Engineer: The surface this nanobody covers is a patch of helix, strand and loop on a GIY-YIG domain-containing protein from Pseudomonadota.

The target sequence is MWHLYLLECKGGAYYAGITNNLDARFKAHLDGKGAKFTRANPPLKVLVSKQYANRSEASIAEAQLKRLPRSEKLAFFER

The starting binder is QWQLVESGGGLVQAGGSLRLSCTASGFSIRPSGMGWYRQTAGNEREWVAFINTRGGTNYADSVKGRFTISRDNAKNTVYLQMNSLKPEDTAVYYCAALRVSSGRLETYWGQGTPVTVSS

Structure prediction before any mutation:
Amino acid sequence: MWHLYLLECKGGAYYAGITNNLDARFKAHLDGKGAKFTRANPPLKVLVSKQYANRSEASIAEAQLKRLPRSEKLAFFER
Amino acid sequence: QWQLVESGGGLVQAGGSLRLSCTASGFSIRPSGMGWYRQTAGNEREWVAFINTRGGTNYADSVKGRFTISRDNAKNTVYLQMNSLKPEDTAVYYCAALRVSSGRLETYWGQGTPVTVSS
Repeated sequence: MWHLYLLECKGGAYYAGITNNLDARFKAHLDGKGAKFTRANPPLKVLVSKQYANRSEASIAEAQLKRLPRSEKLAFFER
Repeated sequence: QWQLVESGGGLVQAGGSLRLSCTASGFSIRPSGMGWYRQTAGNEREWVAFINTRGGTNYADSVKGRFTISRDNAKNTVYLQMNSLKPEDTAVYYCAALRVSSGRLETYWGQGTPVTVSS
């Protein structure tokens, strides 16, 4: 089971990622071990996440999400 | 049940210093990211400082070099040392704890402590 997720970080910046373990990934972000971006821009909340059957489907969705303008990213998860 | 209680706010002259404390009860701050925010009337809460679970810190540009966030996990308390205070720093200051729970990142807020910086 894979998840695509969207974080709000300091200054209103968005960070997108995929993981097979949301709790472990979010703890890594809180520990300063998750990503260079979230070390510099601390996570403030999870805006939304969505389940996918496998990594390939989550990765495809992640790529689609990253091409969207900021204003459309939340609506992506409603599809 | 979770509580965060801020203390140490008050009235201070410009150029002065103030130290805010935020003590958690009902949970340990050790696995939490901790932050300070501030709010003036009619505006959204503004992020001020963050300290991660490993002690790494980040600051808003407006306070960098003047404010220091620190944590004492044994006392279940996070601090904000505010130096070289300016009238623009006048706000209600809120403590926040960020925790992972069941696939979510939850933010717990304190009730706020007012800080007034007079000229």

What does that patch offer?

Analyst: The target presents hydrophobic Phe26, Leu30, Pro42, Pro43, Leu44 and Val46, along with Asp23, Asp31 and several lysines. Numbering is sequential along each chain, with no antibody scheme. All structures and outcomes here are computed predictions and may not match real binding.

Engineer: Binder Pro31, in CDR1, grazes target Leu30. Is it correct to say that P31M outperforms the starting design?

Analyst: No, predicted performance is on par, so the start remains the running best. Methionine reaches target Lys27, but that contact apparently adds little.

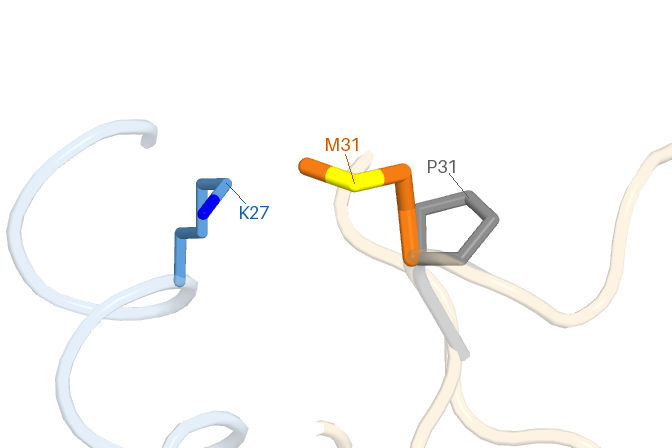
P31M beside target Lys27, with the old side chain gray, the new one orange and the target blue. Here and below, any dashes link polar atoms that lie close in one sampled model; a bond that most other predictions lack is treated as absent in the text.

Engineer: I'm considering ordering S101H, where the CDR3 serine just brushes target Asp23. Does it bind better or worse?

Analyst: Neither, it is predicted to be about the same. Histidine also only brushes Asp23, suggesting a peripheral position.

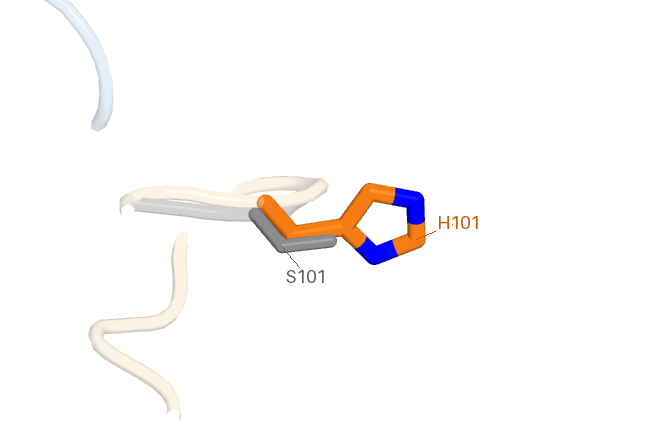
S101H, with no target residue near enough to draw.

Engineer: Binder Thr53, in CDR2, rests on target Leu30, shares a backbone hydrogen bond with it, and hydrogen-bonds to Asp31. Tell me whether T53E leaves binding better or worse.

Analyst: Far worse in the prediction, with no reliable bound arrangement. A likely cause is repulsion between the glutamate and target Asp31.

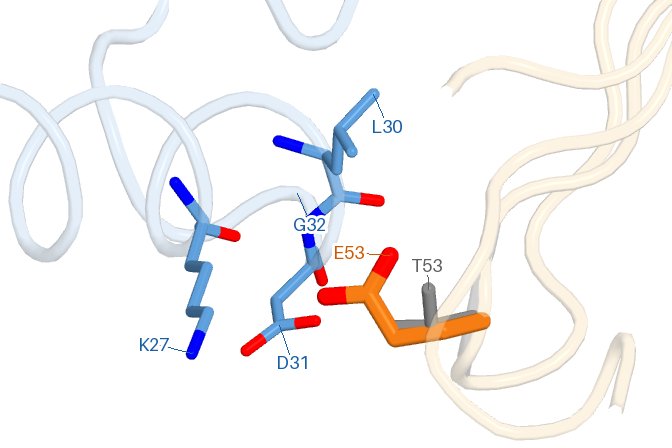
T53E laid onto the earlier pose, with target Lys27, Leu30, Asp31 and Gly32.

Engineer: Binder Arg104, in CDR3, skims target Asp23, Phe26 and Val46. Could R104P cost some grip?

Analyst: Yes, the modelled grip loosens greatly, and the binder's placement becomes uncertain. Proline restricts the backbone and may distort the loop that carries the neighboring contacts.

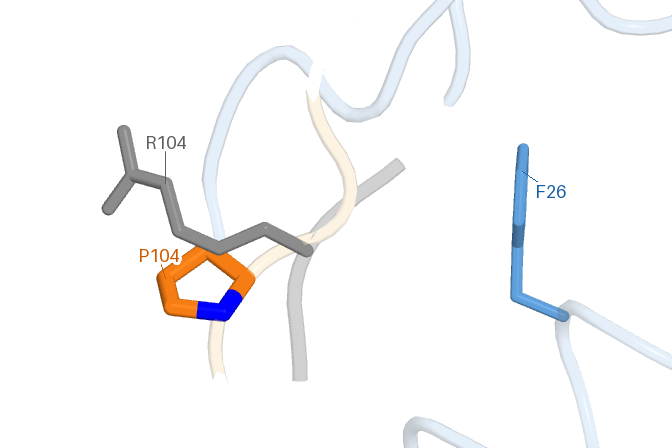
R104P beside target Phe26.

Engineer: Does R104T, replacing that same lightly touching arginine, outperform the running best?

Analyst: Yes, by a large predicted margin, and it becomes the running best. Threonine skims the same residues, while binder Asn58 gains a hydrogen bond to the backbone of target Ala40. The local contacts don't explain so large a gain; perhaps a small, uncharged side chain lets the loop settle.

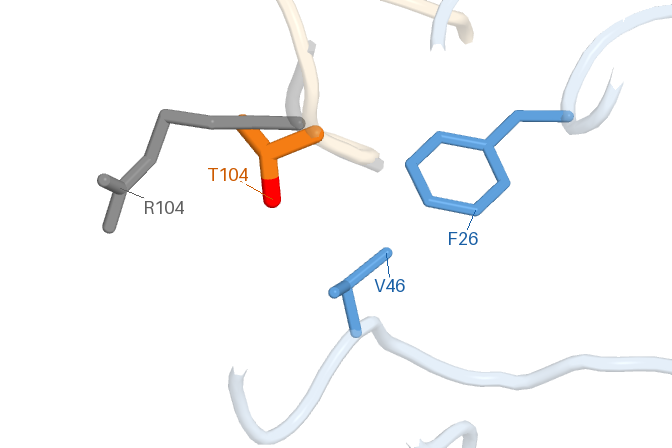
R104T with target Phe26 and Val46.

Engineer: Binder Tyr59, in CDR2, makes only glancing contact with target Lys10. If I order Y59Q, should I expect better or worse binding?

Analyst: Expect about the same. Glutamine's contact is just as slight, so the ring seems dispensable. The change is not kept.

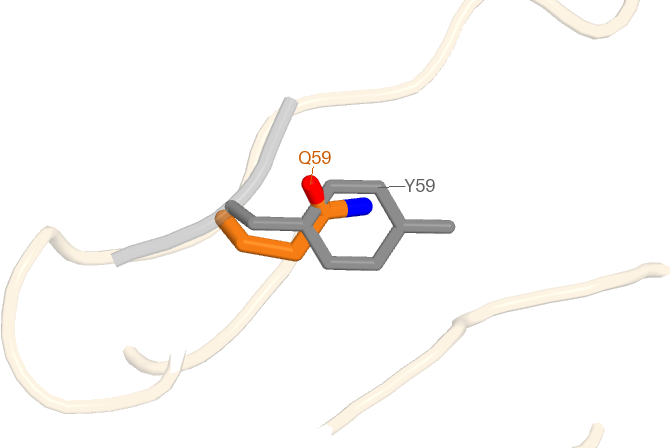
Y59Q, with no target residue close enough to show.

Engineer: In CDR3, Leu98 lies against target Leu30 and Leu44, while Thr104 skims Asp23, Phe26 and Val46. Tell me how L98D/T104M leaves binding.

Analyst: Far worse, as computed, with no dependable pose. Burying a charge against two leucines is plausibly costly, but the methionine may share the blame.

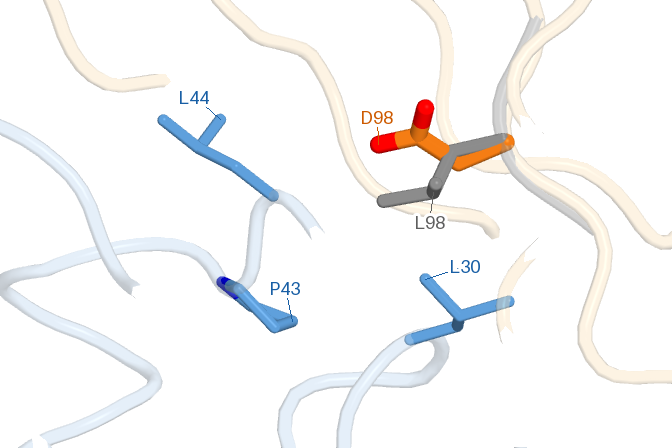
L98D laid onto the earlier pose, with target Leu30, Pro43 and Leu44.

Engineer: Could T104S, trimming that lightly touching threonine, loosen the grip?

Analyst: No, the predicted grip stays as before, and threonine is retained. Serine makes the same faint contacts, which fits a preference for small polar side chains here.

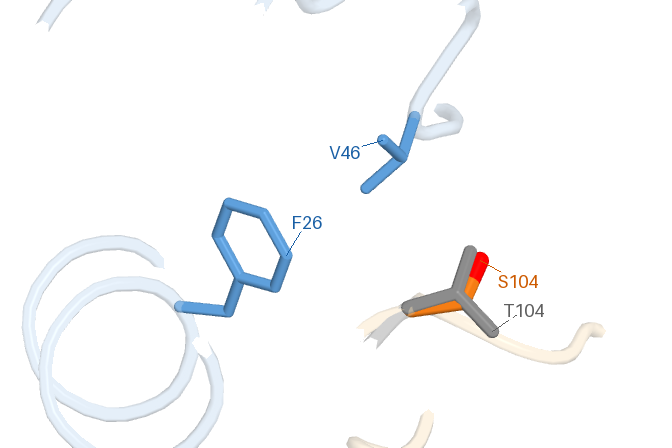
T104S with target Phe26 and Val46.

Engineer: Gly33 in CDR1 grazes target Leu30, and Ser102 in CDR3 grazes target Asp23. Is it correct that G33V/S102Y outperforms the running best?

Analyst: No, it is predicted to underperform. Binder Val33 packs against target Leu30 and binder Phe50 gains target Leu44, while Tyr102 still only grazes. However, binder Thr53 loses its packing and backbone bond with Leu30, and Asn58 loses its bond to target Ala40. The branched valine may displace CDR2, though the tyrosine's effect can't be separated.

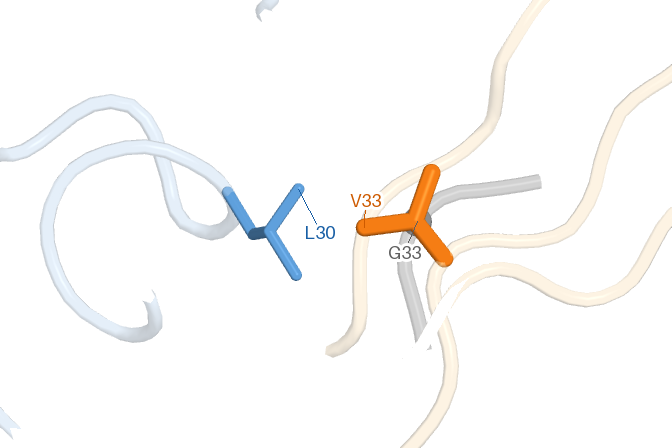
G33V beside target Leu30.

Engineer: I'm weighing an order for S102N, at that serine near target Asp23. Better or worse?

Analyst: Neither, by the prediction, so serine stays. Asparagine scarcely reaches Asp23 either, which probably leaves it little to contribute.

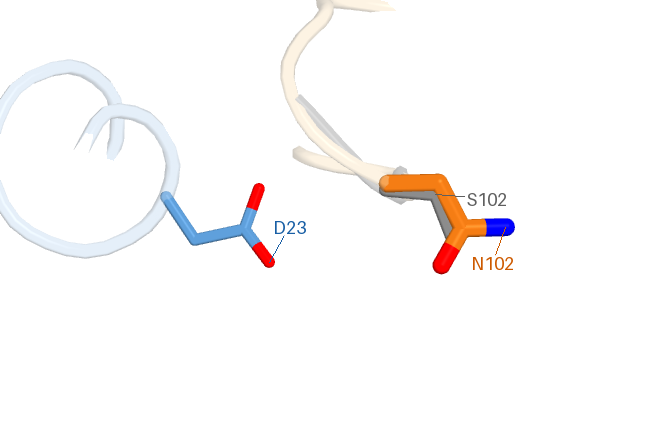
S102N beside target Asp23.

Engineer: Binder Val100, in CDR3, nestles against target Asp23, Phe26 and Lys27. Tell me whether V100H helps or hurts.

Analyst: Predicted binding is far worse, and no convincing complex forms. Histidine is larger and more polar, and probably cannot fit where valine meets the helix.

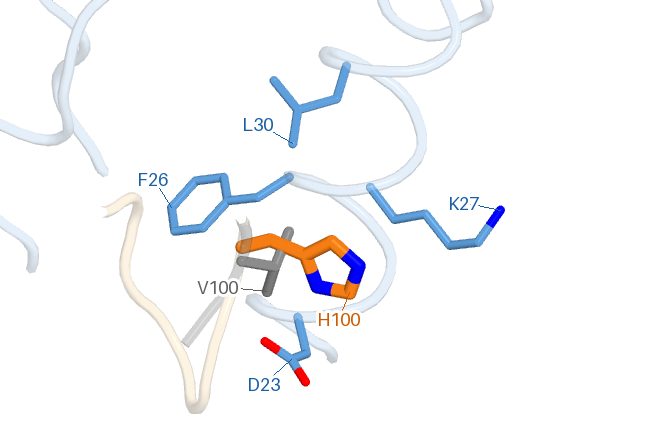
V100H with target Asp23, Phe26, Lys27 and Leu30.

Engineer: Could L98V, shortening the side chain that lies on target Leu30 and Leu44, cost some grip?

Analyst: No, the modelled grip holds about level, and leucine stays. Valine keeps both contacts. Binder Tyr37 and Thr107 pick up contacts with target Leu44, and binder Leu105 with target Pro43, but binder Asn58 loses target Ala40 and Pro42. These shifts may cancel out.

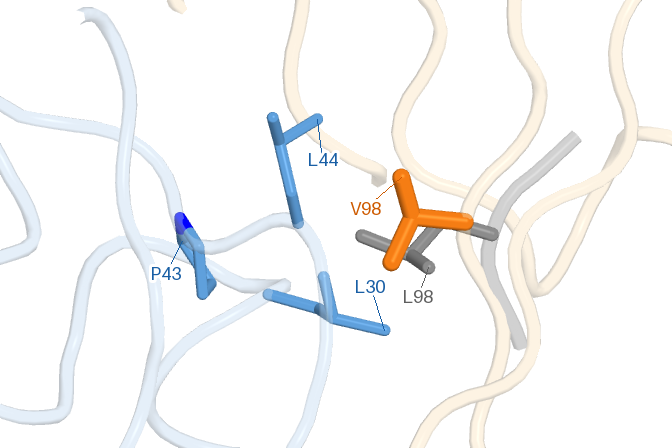
L98V with target Leu30, Pro43 and Leu44.

Engineer: In the running best, CDR2's Asn58 hydrogen-bonds to the backbone of target Arg39 and Ala40 and leans on Pro42. Does N58D outperform it?

Analyst: No, it underperforms badly in the prediction, leaving no trustworthy pose. Aspartate has nearly the same shape but is charged and lacks the amide's donor hydrogens, so it probably cannot pair with backbone carbonyls.

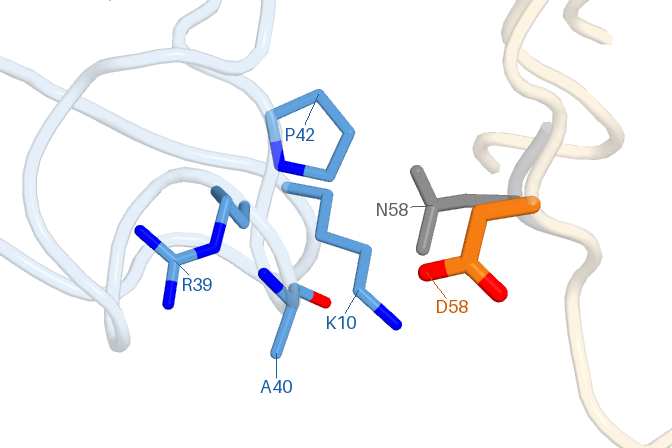
N58D with target Lys10, Arg39, Ala40 and Pro42.

Engineer: Suppose I order L98I/S102H, changing the leucine on target Leu30 and Leu44 and the serine grazing Asp23. Better or worse?

Analyst: Better; predicted binding improves, and this becomes the running best. Binder Ile98 packs against Leu44 alone, and His102 only grazes Asp23. These contacts don't explain the gain, and neither change can be credited separately.

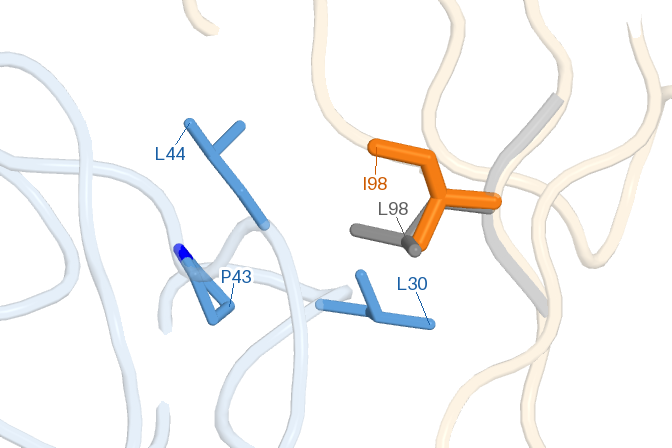
L98I with target Leu30, Pro43 and Leu44.

Engineer: Binder Thr53 now has its backbone bond to target Leu30 and both packs against and hydrogen-bonds to Asp31. Binder His102 brushes target Asp23. Tell me where T53R/H102K leaves binding.

Analyst: Worse, as modelled. Arg53 lies against target Lys27 and forms a salt bridge with Asp31, binder Asn52 bonds to Asp31's backbone, and Lys102 stays marginal. The lost backbone bond to Leu30 may outweigh those gains, though the lysine could also contribute.

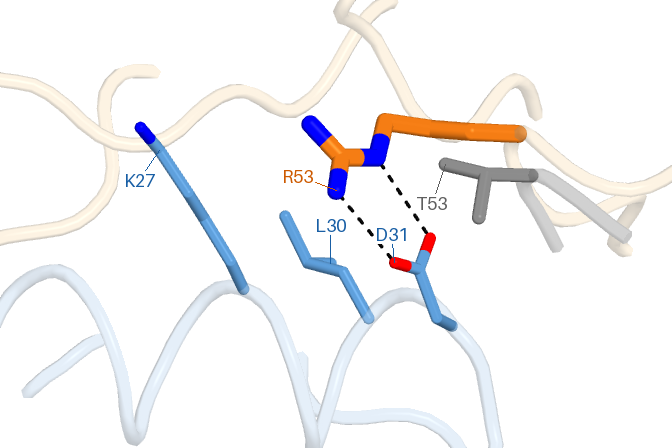
T53R with target Lys27, Leu30 and Asp31.

Engineer: Binder Thr104 still skims target Asp23, Phe26 and Val46. Could T104R cost grip in this background?

Analyst: Yes, the predicted grip loosens sharply. Arginine makes the same faint contacts, so they offer no explanation, but the preference for threonine holds in both backgrounds.

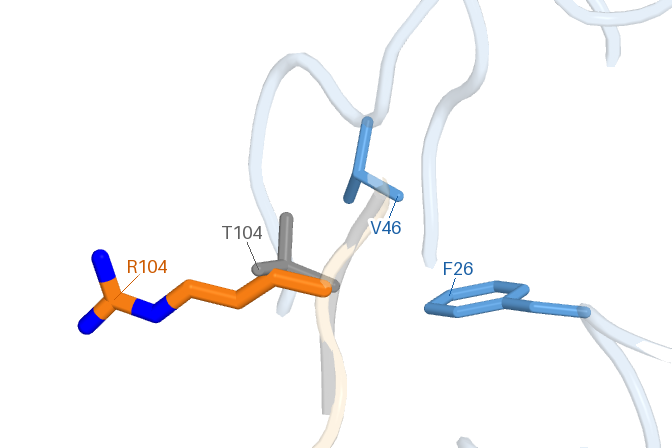
T104R with target Phe26 and Val46.

Engineer: Binder Gly33 now has no consistent target contact. Is it correct that G33M outperforms the running best?

Analyst: Correct, it is predicted to bind better and becomes the running best. Methionine spans target Leu30 and Pro42. Binder Phe50 gains packing against target Lys10 and Leu44, and binder Thr104 against target Val46. A flexible, unbranched chain may fill this hydrophobic gap without the crowding that valine possibly causes.

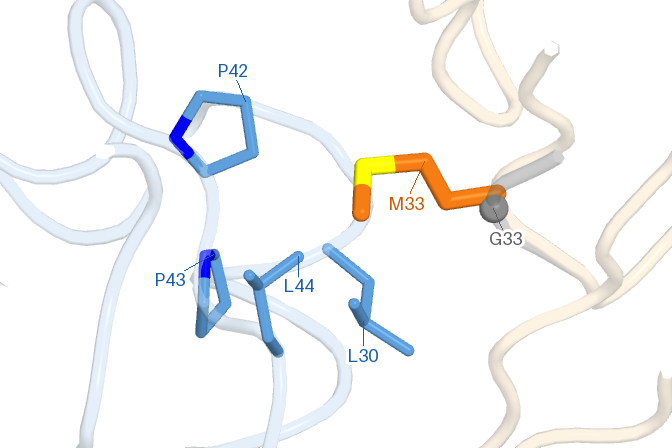
G33M with target Leu30, Pro42, Pro43 and Leu44.

Engineer: The backbone of Gly103, in CDR3, hydrogen-bonds to target Asp23. Before I order G103E, does it bind better or worse?

Analyst: Neither, it is computed to be about equal, so glycine stays. Glutamate keeps the backbone bond and reaches target Leu22, while binder Thr104 loses its packing on target Val46, possibly an even trade.

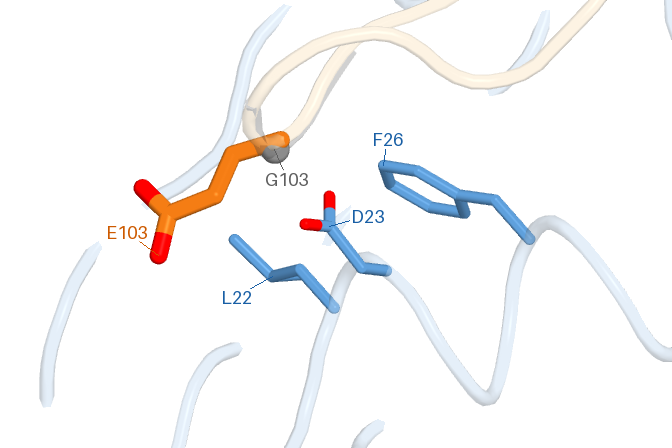
G103E with target Leu22, Asp23 and Phe26.

Engineer: Tell me whether G103Y, at that same hydrogen-bonding glycine, leaves binding better or worse.

Analyst: Far worse in the prediction, with no settled placement. Since glutamate is tolerated, the likely problem is the bulky, rigid ring and not simply the loss of glycine.

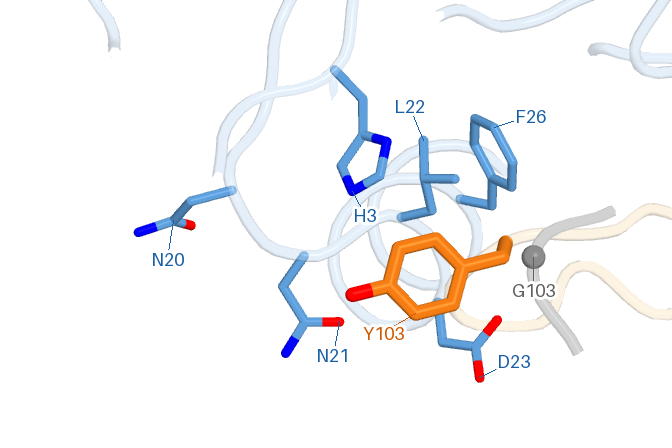
G103Y laid onto the earlier pose, with target residues including Leu22, Asp23 and Phe26.

Engineer: Which design ranks highest overall?

Analyst: The one carrying G33M/L98I/S102H/R104T. It is predicted to bind far better than the start, with a confidently modelled interface.

Its sequence is QWQLVESGGGLVQAGGSLRLSCTASGFSIRPSMMGWYRQTAGNEREWVAFINTRGGTNYADSVKGRFTISRDNAKNTVYLQMNSLKPEDTAVYYCAAIRVSHGTLETYWGQGTPVTVSS

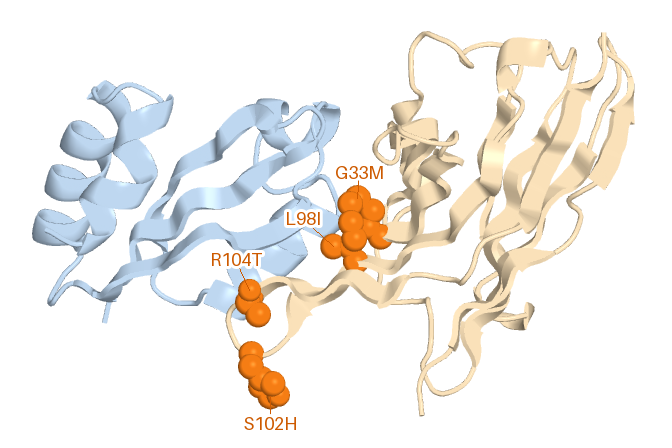
The final complex, with the target pale blue, the binder pale orange and side chains that differ from the start as orange spheres.

Engineer: What does this target want from a binder?

Analyst: The predictions favor hydrophobic cover for its nonpolar patch. That means binder Met33 on target Leu30 and Pro42, Phe50 on target Pro42 and Leu44, an aliphatic residue at 98 on Leu44, and compact Val100 against target Phe26. Binder Leu105 covers target Leu30, Pro43, Lys45 and Val46, and framework Trp47 meets target Lys10, though these two and Phe50 are never varied.

Around that core, they favor neutral hydrogen-bonding groups: binder Thr53 to target Asp31, and the backbone at 103 to target Asp23. Asparagine is preferred over aspartate at 58, although the final model shows it only packing against target Pro42. Binder position 104 does best with threonine or serine, while 31, 59, 101 and 102 tolerate the single changes tried.

They disfavor acids at binder positions 53 and 58, and probably 98, as well as histidine at 100, tyrosine at 103, and arginine or proline at 104. An added contact, even a salt bridge, does not by itself mean better predicted binding.